A tryptophan, the bulkiest of side chains, projects from a helix amid the binding site on the Mytilus protein preli-like (mitochondrial PRELI domain-containing protein 1).

Target sequence: MKFFSTLLPYNFNWDQVAVGLWQRYPNPKSKHVLTEDVVSRVLVGKKIFTKRLLTKKYNVPKWGRDGPKWYVTAIIEESVVDPVKKTMTTYTRNIDLKWFINVVEKCVYTVDPENRCKVIQEKSFWNTSKVFGFGRAIELYGYVKAKKDAQKTHEGFIQILEKLFPSDTFVPATVLATTGKERIKQTHGKATEMAKDATEKAKDKAKSRVFVPNS

Starting 68-residue minibinder: MAELYELFQRLNPSRRIPVGEEAAGLSDEELRELVRETFEEAVASPETQERVRVALELLRRLAEAPDD

Backbone model:
Amino acid sequence: MKFFSTLLPYNFNWDQVAVGLWQRYPNPKSKHVLTEDVVSRVLVGKKIFTKRLLTKKYNVPKWGRDGPKWYVTAIIEESVVDPVKKTMTTYTRNIDLKWFINVVEKCVYTVDPENRCKVIQEKSFWNTSKVFGFGRAIELYGYVKAKKDAQKTHEGFIQILEKLFPSDTFVPATVLATTGKERIKQTHGKATEMAKDATEKAKDKAKSRVFVPNS
Amino acid sequence: MAELYELFQRLNPSRRIPVGEEAAGLSDEELRELVRETFEEAVASPETQERVRVALELLRRLAEAPDD
Repeated sequence: MKFFSTLLPYNFNWDQVAVGLWQRYPNPKSKHVLTEDVVSRVLVGKKIFTKRLLTKKYNVPKWGRDGPKWYVTAIIEESVVDPVKKTMTTYTRNIDLKWFINVVEKCVYTVDPENRCKVIQEKSFWNTSKVFGFGRAIELYGYVKAKKDAQKTHEGFIQILEKLFPSDTFVPATVLATTGKERIKQTHGKATEMAKDATEKAKDKAKSRVFVPNS
Repeated sequence: MAELYELFQRLNPSRRIPVGEEAAGLSDEELRELVRETFEEAVASPETQERVRVALELLRRLAEAPDD
């Protein structure tokens, strides 16, 4: 079993982060999430319990390809939003491919005690593989991937929050006309960074294919 | 409590990502672009803005409601 824990900050109010979680997909930094369905949502007292089913594309690494290049896998996310305590907890786990790997992710979102306009996410990740002879290697592979994905997911969540709750959503009437122009400019800058990232991925793919001479 | 339950009912009870399972066959670059376009369209929509407004109001009212 491999485990890690990390703290991820959000410069947004707690209610904005909670709403952002419910609007998290689709998300360019999580492009492999293909579908999202709210299976149940229940109000119990003042707490909101949500269960969502996600389907996700999983690309098989080239070193492990004896069969298909990708799978579609199913993931369950269960969450509790407590607006009285201003806490939110999510548990995410795969419900298929369990013969290969079992992944559990827990996230706890709380208000920063030093800054009420800041939220701290504590992310905890566990995986276990029961594949005889390869379990530790599979667990290490999943651990490294999960650490990299944690940063991408954090960036993607921030991008969603920025789109839903622009920093100047509460402004005097005289400022609204000016702010609109500046916001368009910021959006273009982010598109440029995404284009660079896509270019790097295309280079990596071409590199992976180059072992076959074109001559 | 009736007002809170009405707001709760207006939260989206089910939502599918428009990308769909059929998109699994796309390359990573094609999938990234499709997801980006779908996200930009969704965020700009009046339906998403209304869902966000309703969700914020619900969370505010739940936090302020009496414990009884």

All structures and binding effects here come from computation, not experiment. Each design modifies the baseline, the best binder so far.

## Design 1

With p.Asp28Glu/p.Leu62Ile/p.Ala65Leu, predicted binding is essentially unchanged. In helix 3, Glu28 keeps aspartate's polar partners and adds a salt bridge to target Lys31. Ile62 meets the same residues as leucine, and Leu65 adds packing against target Lys46. The extra contacts bring no evident gain, and the starting binder remains the baseline.

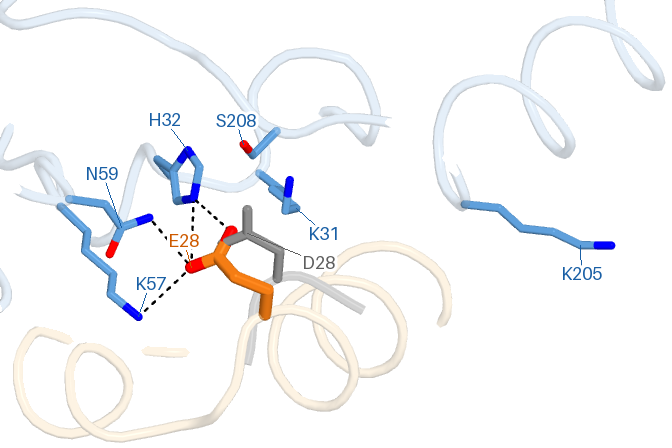
Binder p.Asp28Glu, old side chain gray and new orange, with target Lys31, His32, Lys57 and Asn59 in blue. Only one of the repeated predictions is pictured each time, with dashes for its possible hydrogen bonds; some don't hold up in repeat predictions, and the text doesn't count them.

## Design 2

The substitutions p.Gln9Asp/p.Ile17Thr/p.Pro18Val improve predicted binding. Loop residue Pro18 has no steady partner, whereas Val18 nestles against target Tyr25, Pro26, Leu34 and Thr35 and forms a backbone hydrogen bond with that leucine. Valine offers a branched hydrophobic side chain and the backbone NH that proline lacks, a plausible but unisolated cause. Thr17 gives up isoleucine's contact with target Thr35, and Asp9 has no stable partner. All three substitutions enter the baseline.

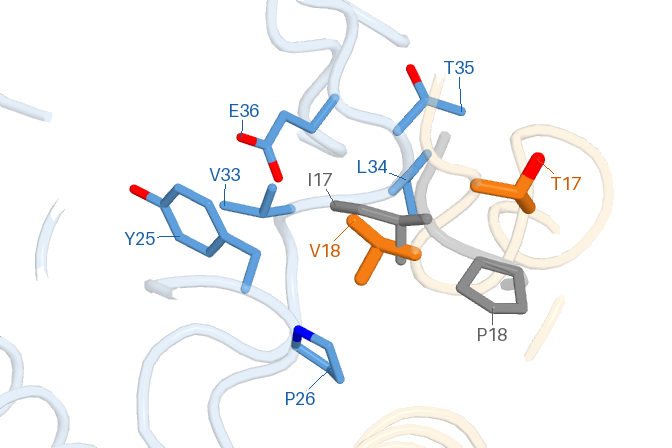
Binder p.Ile17Thr/p.Pro18Val with target Tyr25, Pro26, Leu34 and Thr35.

## Design 3

For p.Leu11Ile/p.Val35Ile/p.Leu62Tyr, predicted binding is reduced. In helix 1, Ile11 trades packing on target Trp22 and Arg41 for a backbone hydrogen bond to Gln23. Ile35 loses target Asn27, while Tyr62 bonds to the backbone of target Gly45 but leaves Pro83. The new hydrogen bonds may not repay the lost packing.

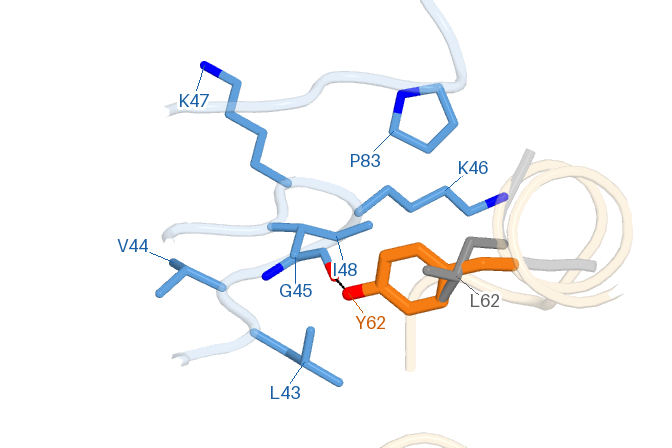
Binder p.Leu62Tyr with target Leu43, Gly45, Ile48 and Pro83, the baseline overlaid on the new pose.

## Design 4

Introducing p.Ser14Glu/p.Glu21Lys/p.Ala24Arg/p.Asp28Gly reduces predicted binding. Gly28 forfeits aspartate's salt bridge to target Lys57 and hydrogen bonds to His32 and Asn59, and nearby binder residues Leu31 and Arg32 lose packing too. That probably outweighs Arg24's new reach to target Val72. Lys21 still rests on target Thr55, and Glu14 holds nothing steadily.

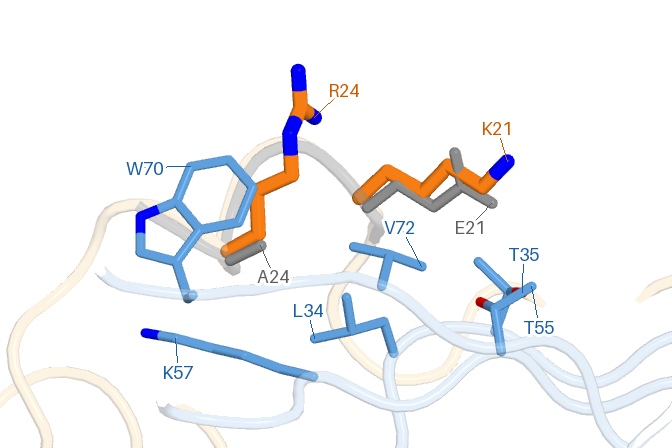
Binder p.Glu21Lys/p.Ala24Arg with target Thr55, Lys57, Trp70 and Val72.

## Design 5

With p.Ala24Asp/p.Leu31Tyr/p.Val35Gln/p.Pro66Tyr, predicted binding is greatly reduced. In helix 2, Asp24 loses the backbone bond to target Lys57 and only grazes Trp70. Tyr31 bonds to the backbone of target Lys31 but abandons His32 and Leu34, and Gln35 loses target Asn27. These more polar groups seem poor replacements for aliphatic packing, even with Tyr66 now against target Lys46.

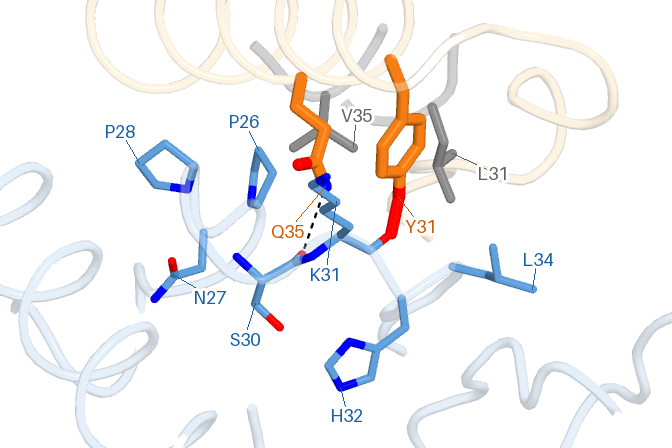
Binder p.Leu31Tyr/p.Val35Gln with target Asn27, Lys31, His32 and Leu34.

## Design 6

The set p.Val19Trp/p.Val52Phe/p.Leu62Tyr sharply reduces predicted binding. The pose shifts, and binder Trp19 exchanges backbone pairing with target Leu34 for contacts around Asp37. In helix 4, Phe52 leaves target Val19, Leu164 and Phe165, and Tyr62 loses all steady contact. Tyr62 stays engaged in design 3, so the combined aromatic bulk may be what displaces the binder.

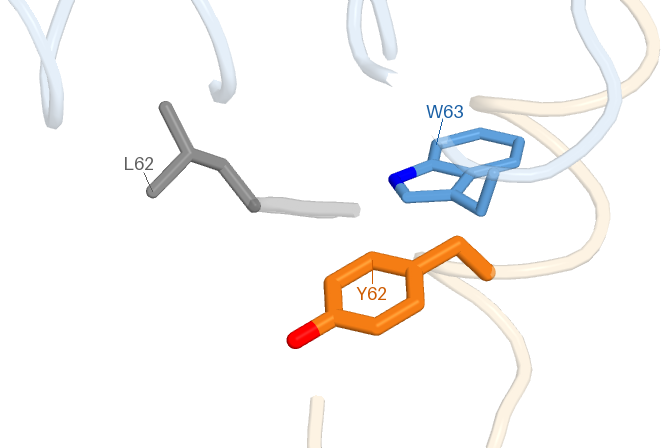
Binder p.Leu62Tyr with target Trp63, the baseline overlaid on the new pose.

## Design 7

After p.Val35Phe/p.Phe39Glu/p.Glu40Asp/p.Ala65Ser, predicted binding is greatly reduced. Phe39 in helix 3 spans target Pro26, Pro28, Ile160 and Lys163, whereas Glu39 merely brushes Pro28. A carboxylate likely suits this largely nonpolar patch poorly. New contacts from Phe35, Asp40 and Ser65 to target Pro28, Lys163 and Lys46, respectively, do not compensate.

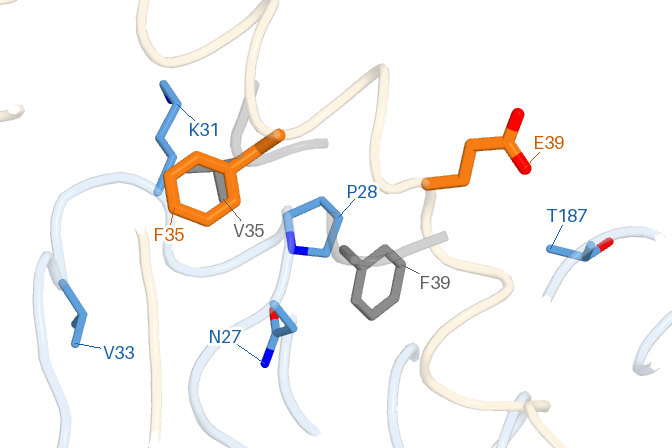
Binder p.Val35Phe/p.Phe39Glu with target Asn27, Pro28 and Lys31, the baseline overlaid on the new pose.

## Design 8

With p.Leu7Glu/p.Pro13Gly/p.Thr48Ser/p.Ala55Ser, predicted binding is improved. The substituted residues' contacts hardly change and do not explain this: Ser55, like alanine, sits against target Val19 and Trp22. The benefit may be indirect, through helix 1, where Tyr5 now packs against target Arg41 and Asp9 forms a salt bridge with it. Binder Phe8 leaves target Val42 and Leu43 for Trp22, which binder Leu11 releases. All four substitutions join the baseline.

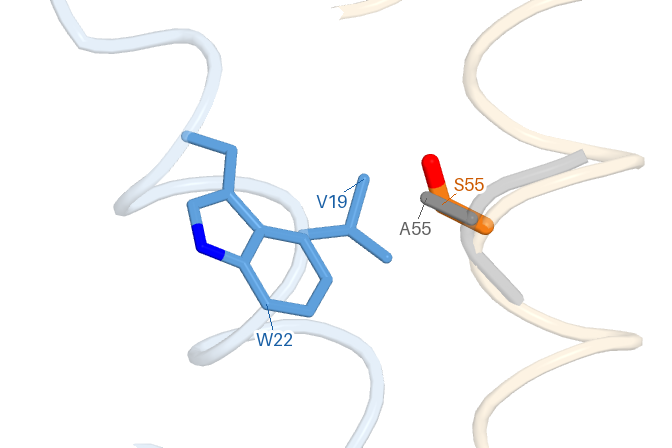
Binder p.Ala55Ser with target Val19 and Trp22.

## Design 9

Combining p.Leu31Val/p.Arg32Ile/p.Leu56Asn/p.Pro66Val greatly reduces predicted binding. No reliable pose emerges, so only the old contacts offer clues. Binder Leu31 covers target Lys31, His32 and Leu34, and Arg32 shares that lysine. Leu56 lies on target Asp15 and Val19, while Pro66 is peripheral. Shortening one leucine and making the other polar could weaken two separate patches.

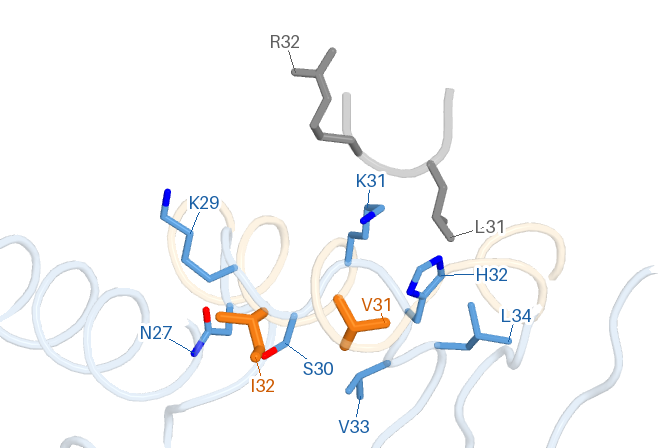
Binder p.Leu31Val/p.Arg32Ile placed on the baseline pose, with target Lys31, His32 and Leu34.

## Design 10

For p.Asp9Leu/p.Arg15His/p.Glu40Lys/p.Leu59Ala, predicted binding is severely reduced, and the binder's placement is uncertain. In the baseline, Asp9, Arg15 and Glu40 form salt bridges with target Arg41, Asp37 and Lys163, respectively, and Leu59 fits against target Trp14, Asp15, Trp22 and Pro83. Disrupted charge pairs and the space left by alanine could both contribute.

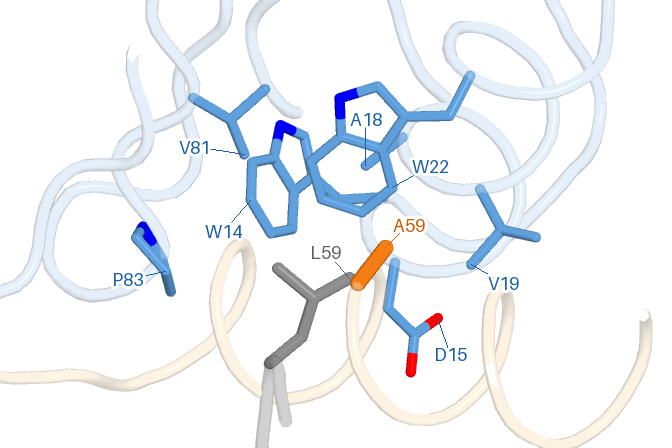
Binder p.Leu59Ala placed on the baseline pose, with target Trp14, Asp15, Trp22 and Pro83.

## Design 11

The substitutions p.Asp28Glu/p.Leu31Ile/p.Leu56Met/p.Leu59Lys greatly reduce predicted binding and leave no trustworthy pose. Lys59 would bring a charge to the hydrophobic spot beside target Trp14 and Trp22, making it the leading suspect. Glu28 is tolerated in design 1, but reshaping the binder's packing at positions 31 and 56 may also be costly.

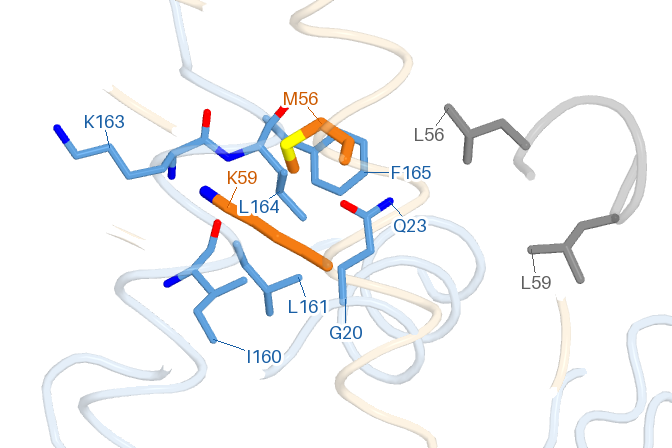
Binder p.Leu56Met/p.Leu59Lys placed on the baseline pose, with target Gln23, Leu164 and Phe165.

## Design 12

With p.Glu7Arg/p.Val18Pro/p.Ser48Val/p.Ser55Ala, predicted binding is reduced. Restoring Pro18 removes packing on target Tyr25, Pro26, Leu34 and Thr35, and binder Val19 loses its backbone bond to target Leu34. New hydrogen bonds elsewhere do not make up for it. Contacts at the other substituted positions change little, which supports the reading of design 2 without proving it.

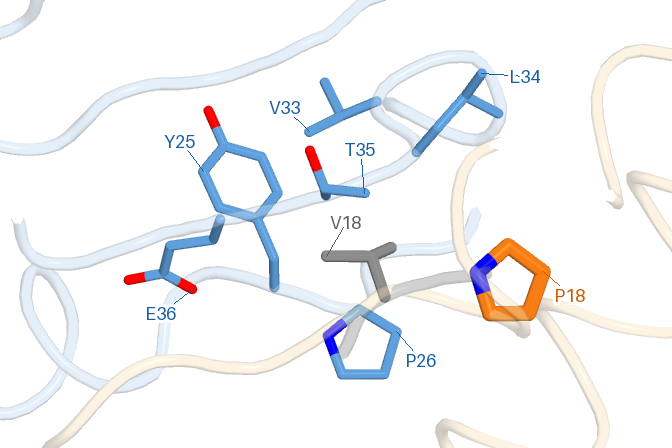
Binder p.Val18Pro with target Tyr25, Pro26, Leu34 and Thr35.

## Design 13

Under p.Arg15Glu/p.Arg16Asp/p.Ala24Ile/p.Arg51Trp, predicted binding is strongly reduced, with no dependable model of the complex. The baseline's loop residues Arg15 and Arg16 pair with target Asp37 and Glu36, so reversing both charges probably turns attraction into repulsion. Ile24 might also crowd target Trp70, and Trp51 replaces an arginine hydrogen-bonded to target Gln23.

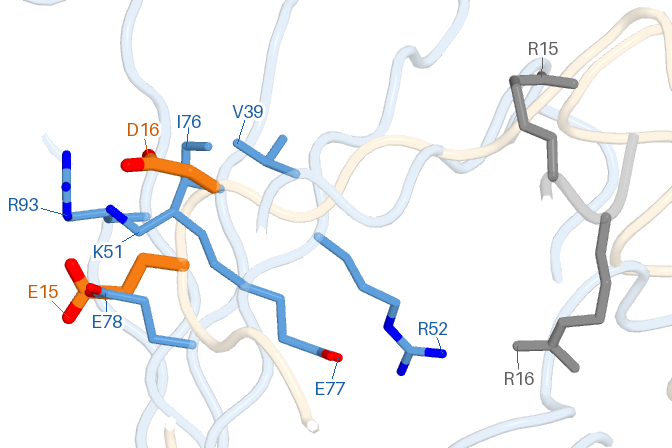
Binder p.Arg15Glu/p.Arg16Asp placed on the baseline pose, with target Arg52, Glu77 and Glu78.

## Design 14

Making p.Tyr5Trp/p.Val18Thr/p.Glu40Asn/p.Leu59Arg greatly reduces predicted binding, and the new contacts cannot be assigned. Thr18 and Arg59 put polarity where the baseline uses hydrophobic packing, which may explain the loss. Asn40 also removes the charge paired with target Lys163, and Trp5 enlarges a ring that lies along target Arg41, Val42 and Leu43.

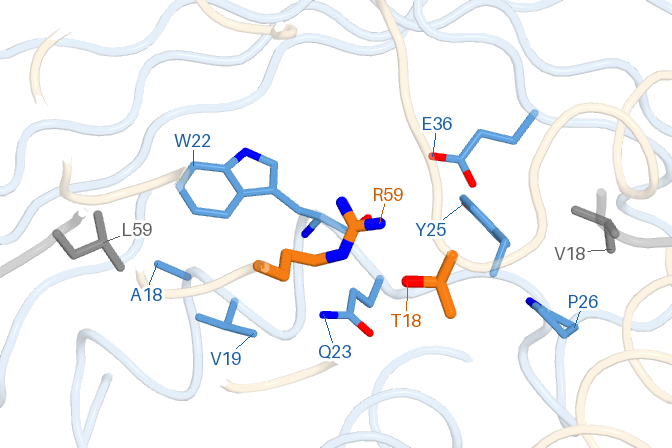
Binder p.Val18Thr/p.Leu59Arg placed on the baseline pose, with target Trp22, Tyr25 and Pro26.

## Design 15

For p.Asp9Glu/p.Ala24Met/p.Leu26Arg/p.Leu31Met, predicted binding is reduced. Glu9 keeps its charge yet loses the salt bridge to target Arg41. Met24 gains target Leu34 and Val72 but drops its backbone bond to Lys57, whereas binder Arg26 retains its own. Met31 loses target His32 and Leu34, suggesting that leucine's shape matters as well as its hydrophobicity.

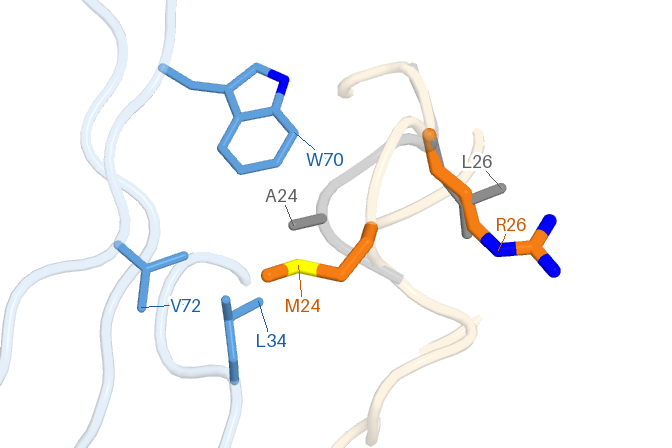
Binder p.Ala24Met/p.Leu26Arg with target Leu34, Trp70 and Val72, the baseline overlaid on the new pose.

## Design 16

The combination p.Leu56Tyr/p.Leu62Glu/p.Asp67Gln sharply reduces predicted binding, leaving the pose unresolved. Glu62 would set a charge against target Leu43, Ile48 and Pro83, leucine's nonpolar partners. Tyr56 may be too large beside target Asp15 and Val19, and neutral Gln67 cannot keep the salt bridge to target Lys46.

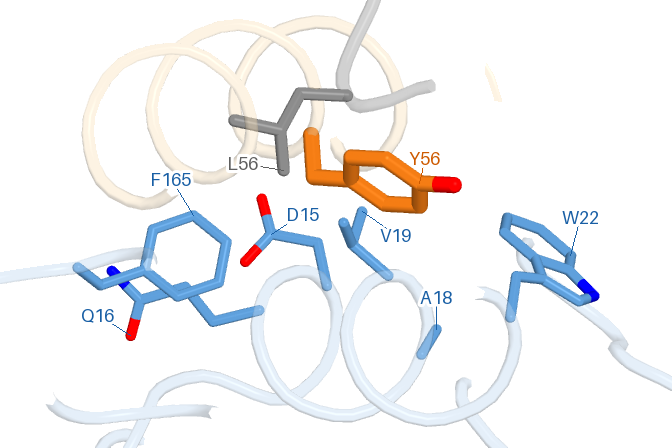
Binder p.Leu56Tyr placed on the baseline pose, with target Asp15, Val19 and Trp22.

## Design 17

With p.Gly20Leu/p.Phe39Tyr/p.Val43Ala, predicted binding is greatly reduced. Leu20 swaps glycine's backbone bond to target Leu34 for packing on Leu34 and Thr35, apparently displacing binder Val18 from both and from target Pro26. Tyr39 also loses that proline, and Ala43 no longer holds target Lys163.

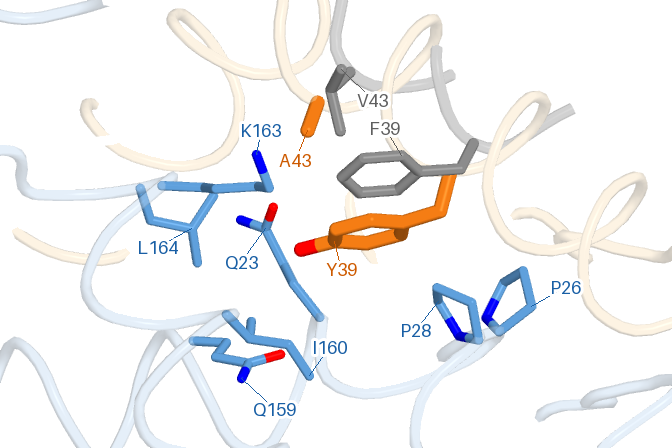
Binder p.Phe39Tyr/p.Val43Ala with target Pro26, Pro28, Ile160 and Lys163.

## What the target wants

Design 8, which includes the substitutions of design 2, is the best overall. Its predicted binding is greatly improved over the start, and its interface is modelled with confidence.

Final sequence: MAELYEEFDRLNGSRRTVVGEEAAGLSDEELRELVRETFEEAVASPESQERVRVSLELLRRLAEAPDD

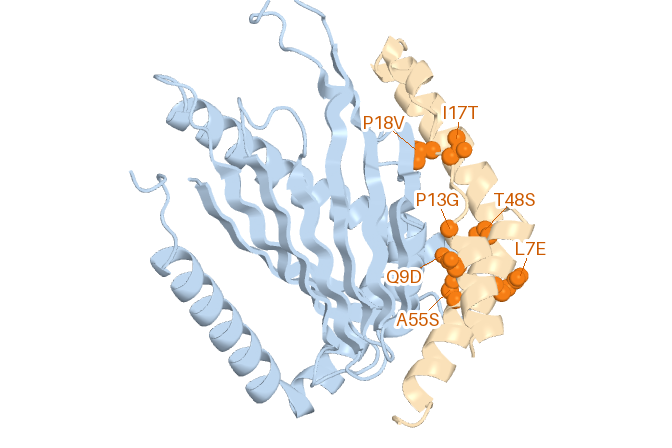
The final complex, target pale blue and binder pale orange, with side chains that differ from the start as orange spheres.

Because substitutions come in groups, preferences at single positions are inferences. The predictions favor a binder loop fitted closely to target Leu34, with Val18 packing and Val19 and Gly20 pairing through the backbone. In helix 3 they favor Leu31 against target His32 and Leu34, and Phe39 between target Pro26 and Ile160. In helix 4 they favor aliphatic side chains at 52, 56, 59 and 62, notably Leu59 beside target Trp14 and Trp22.

Around this packing, the predictions favor complementary charges: binder arginines at 15 and 16 facing target Asp37 and Glu36, and acidic residues at 9, 28, 40 and 67 near target Arg41, Lys31, Lys163 and Lys46. They disfavor proline at binder position 18, added bulk at 20 and 24, reversed charge pairs, a carboxylate at 39, and charged or aromatic replacements on the aliphatic face of helix 4.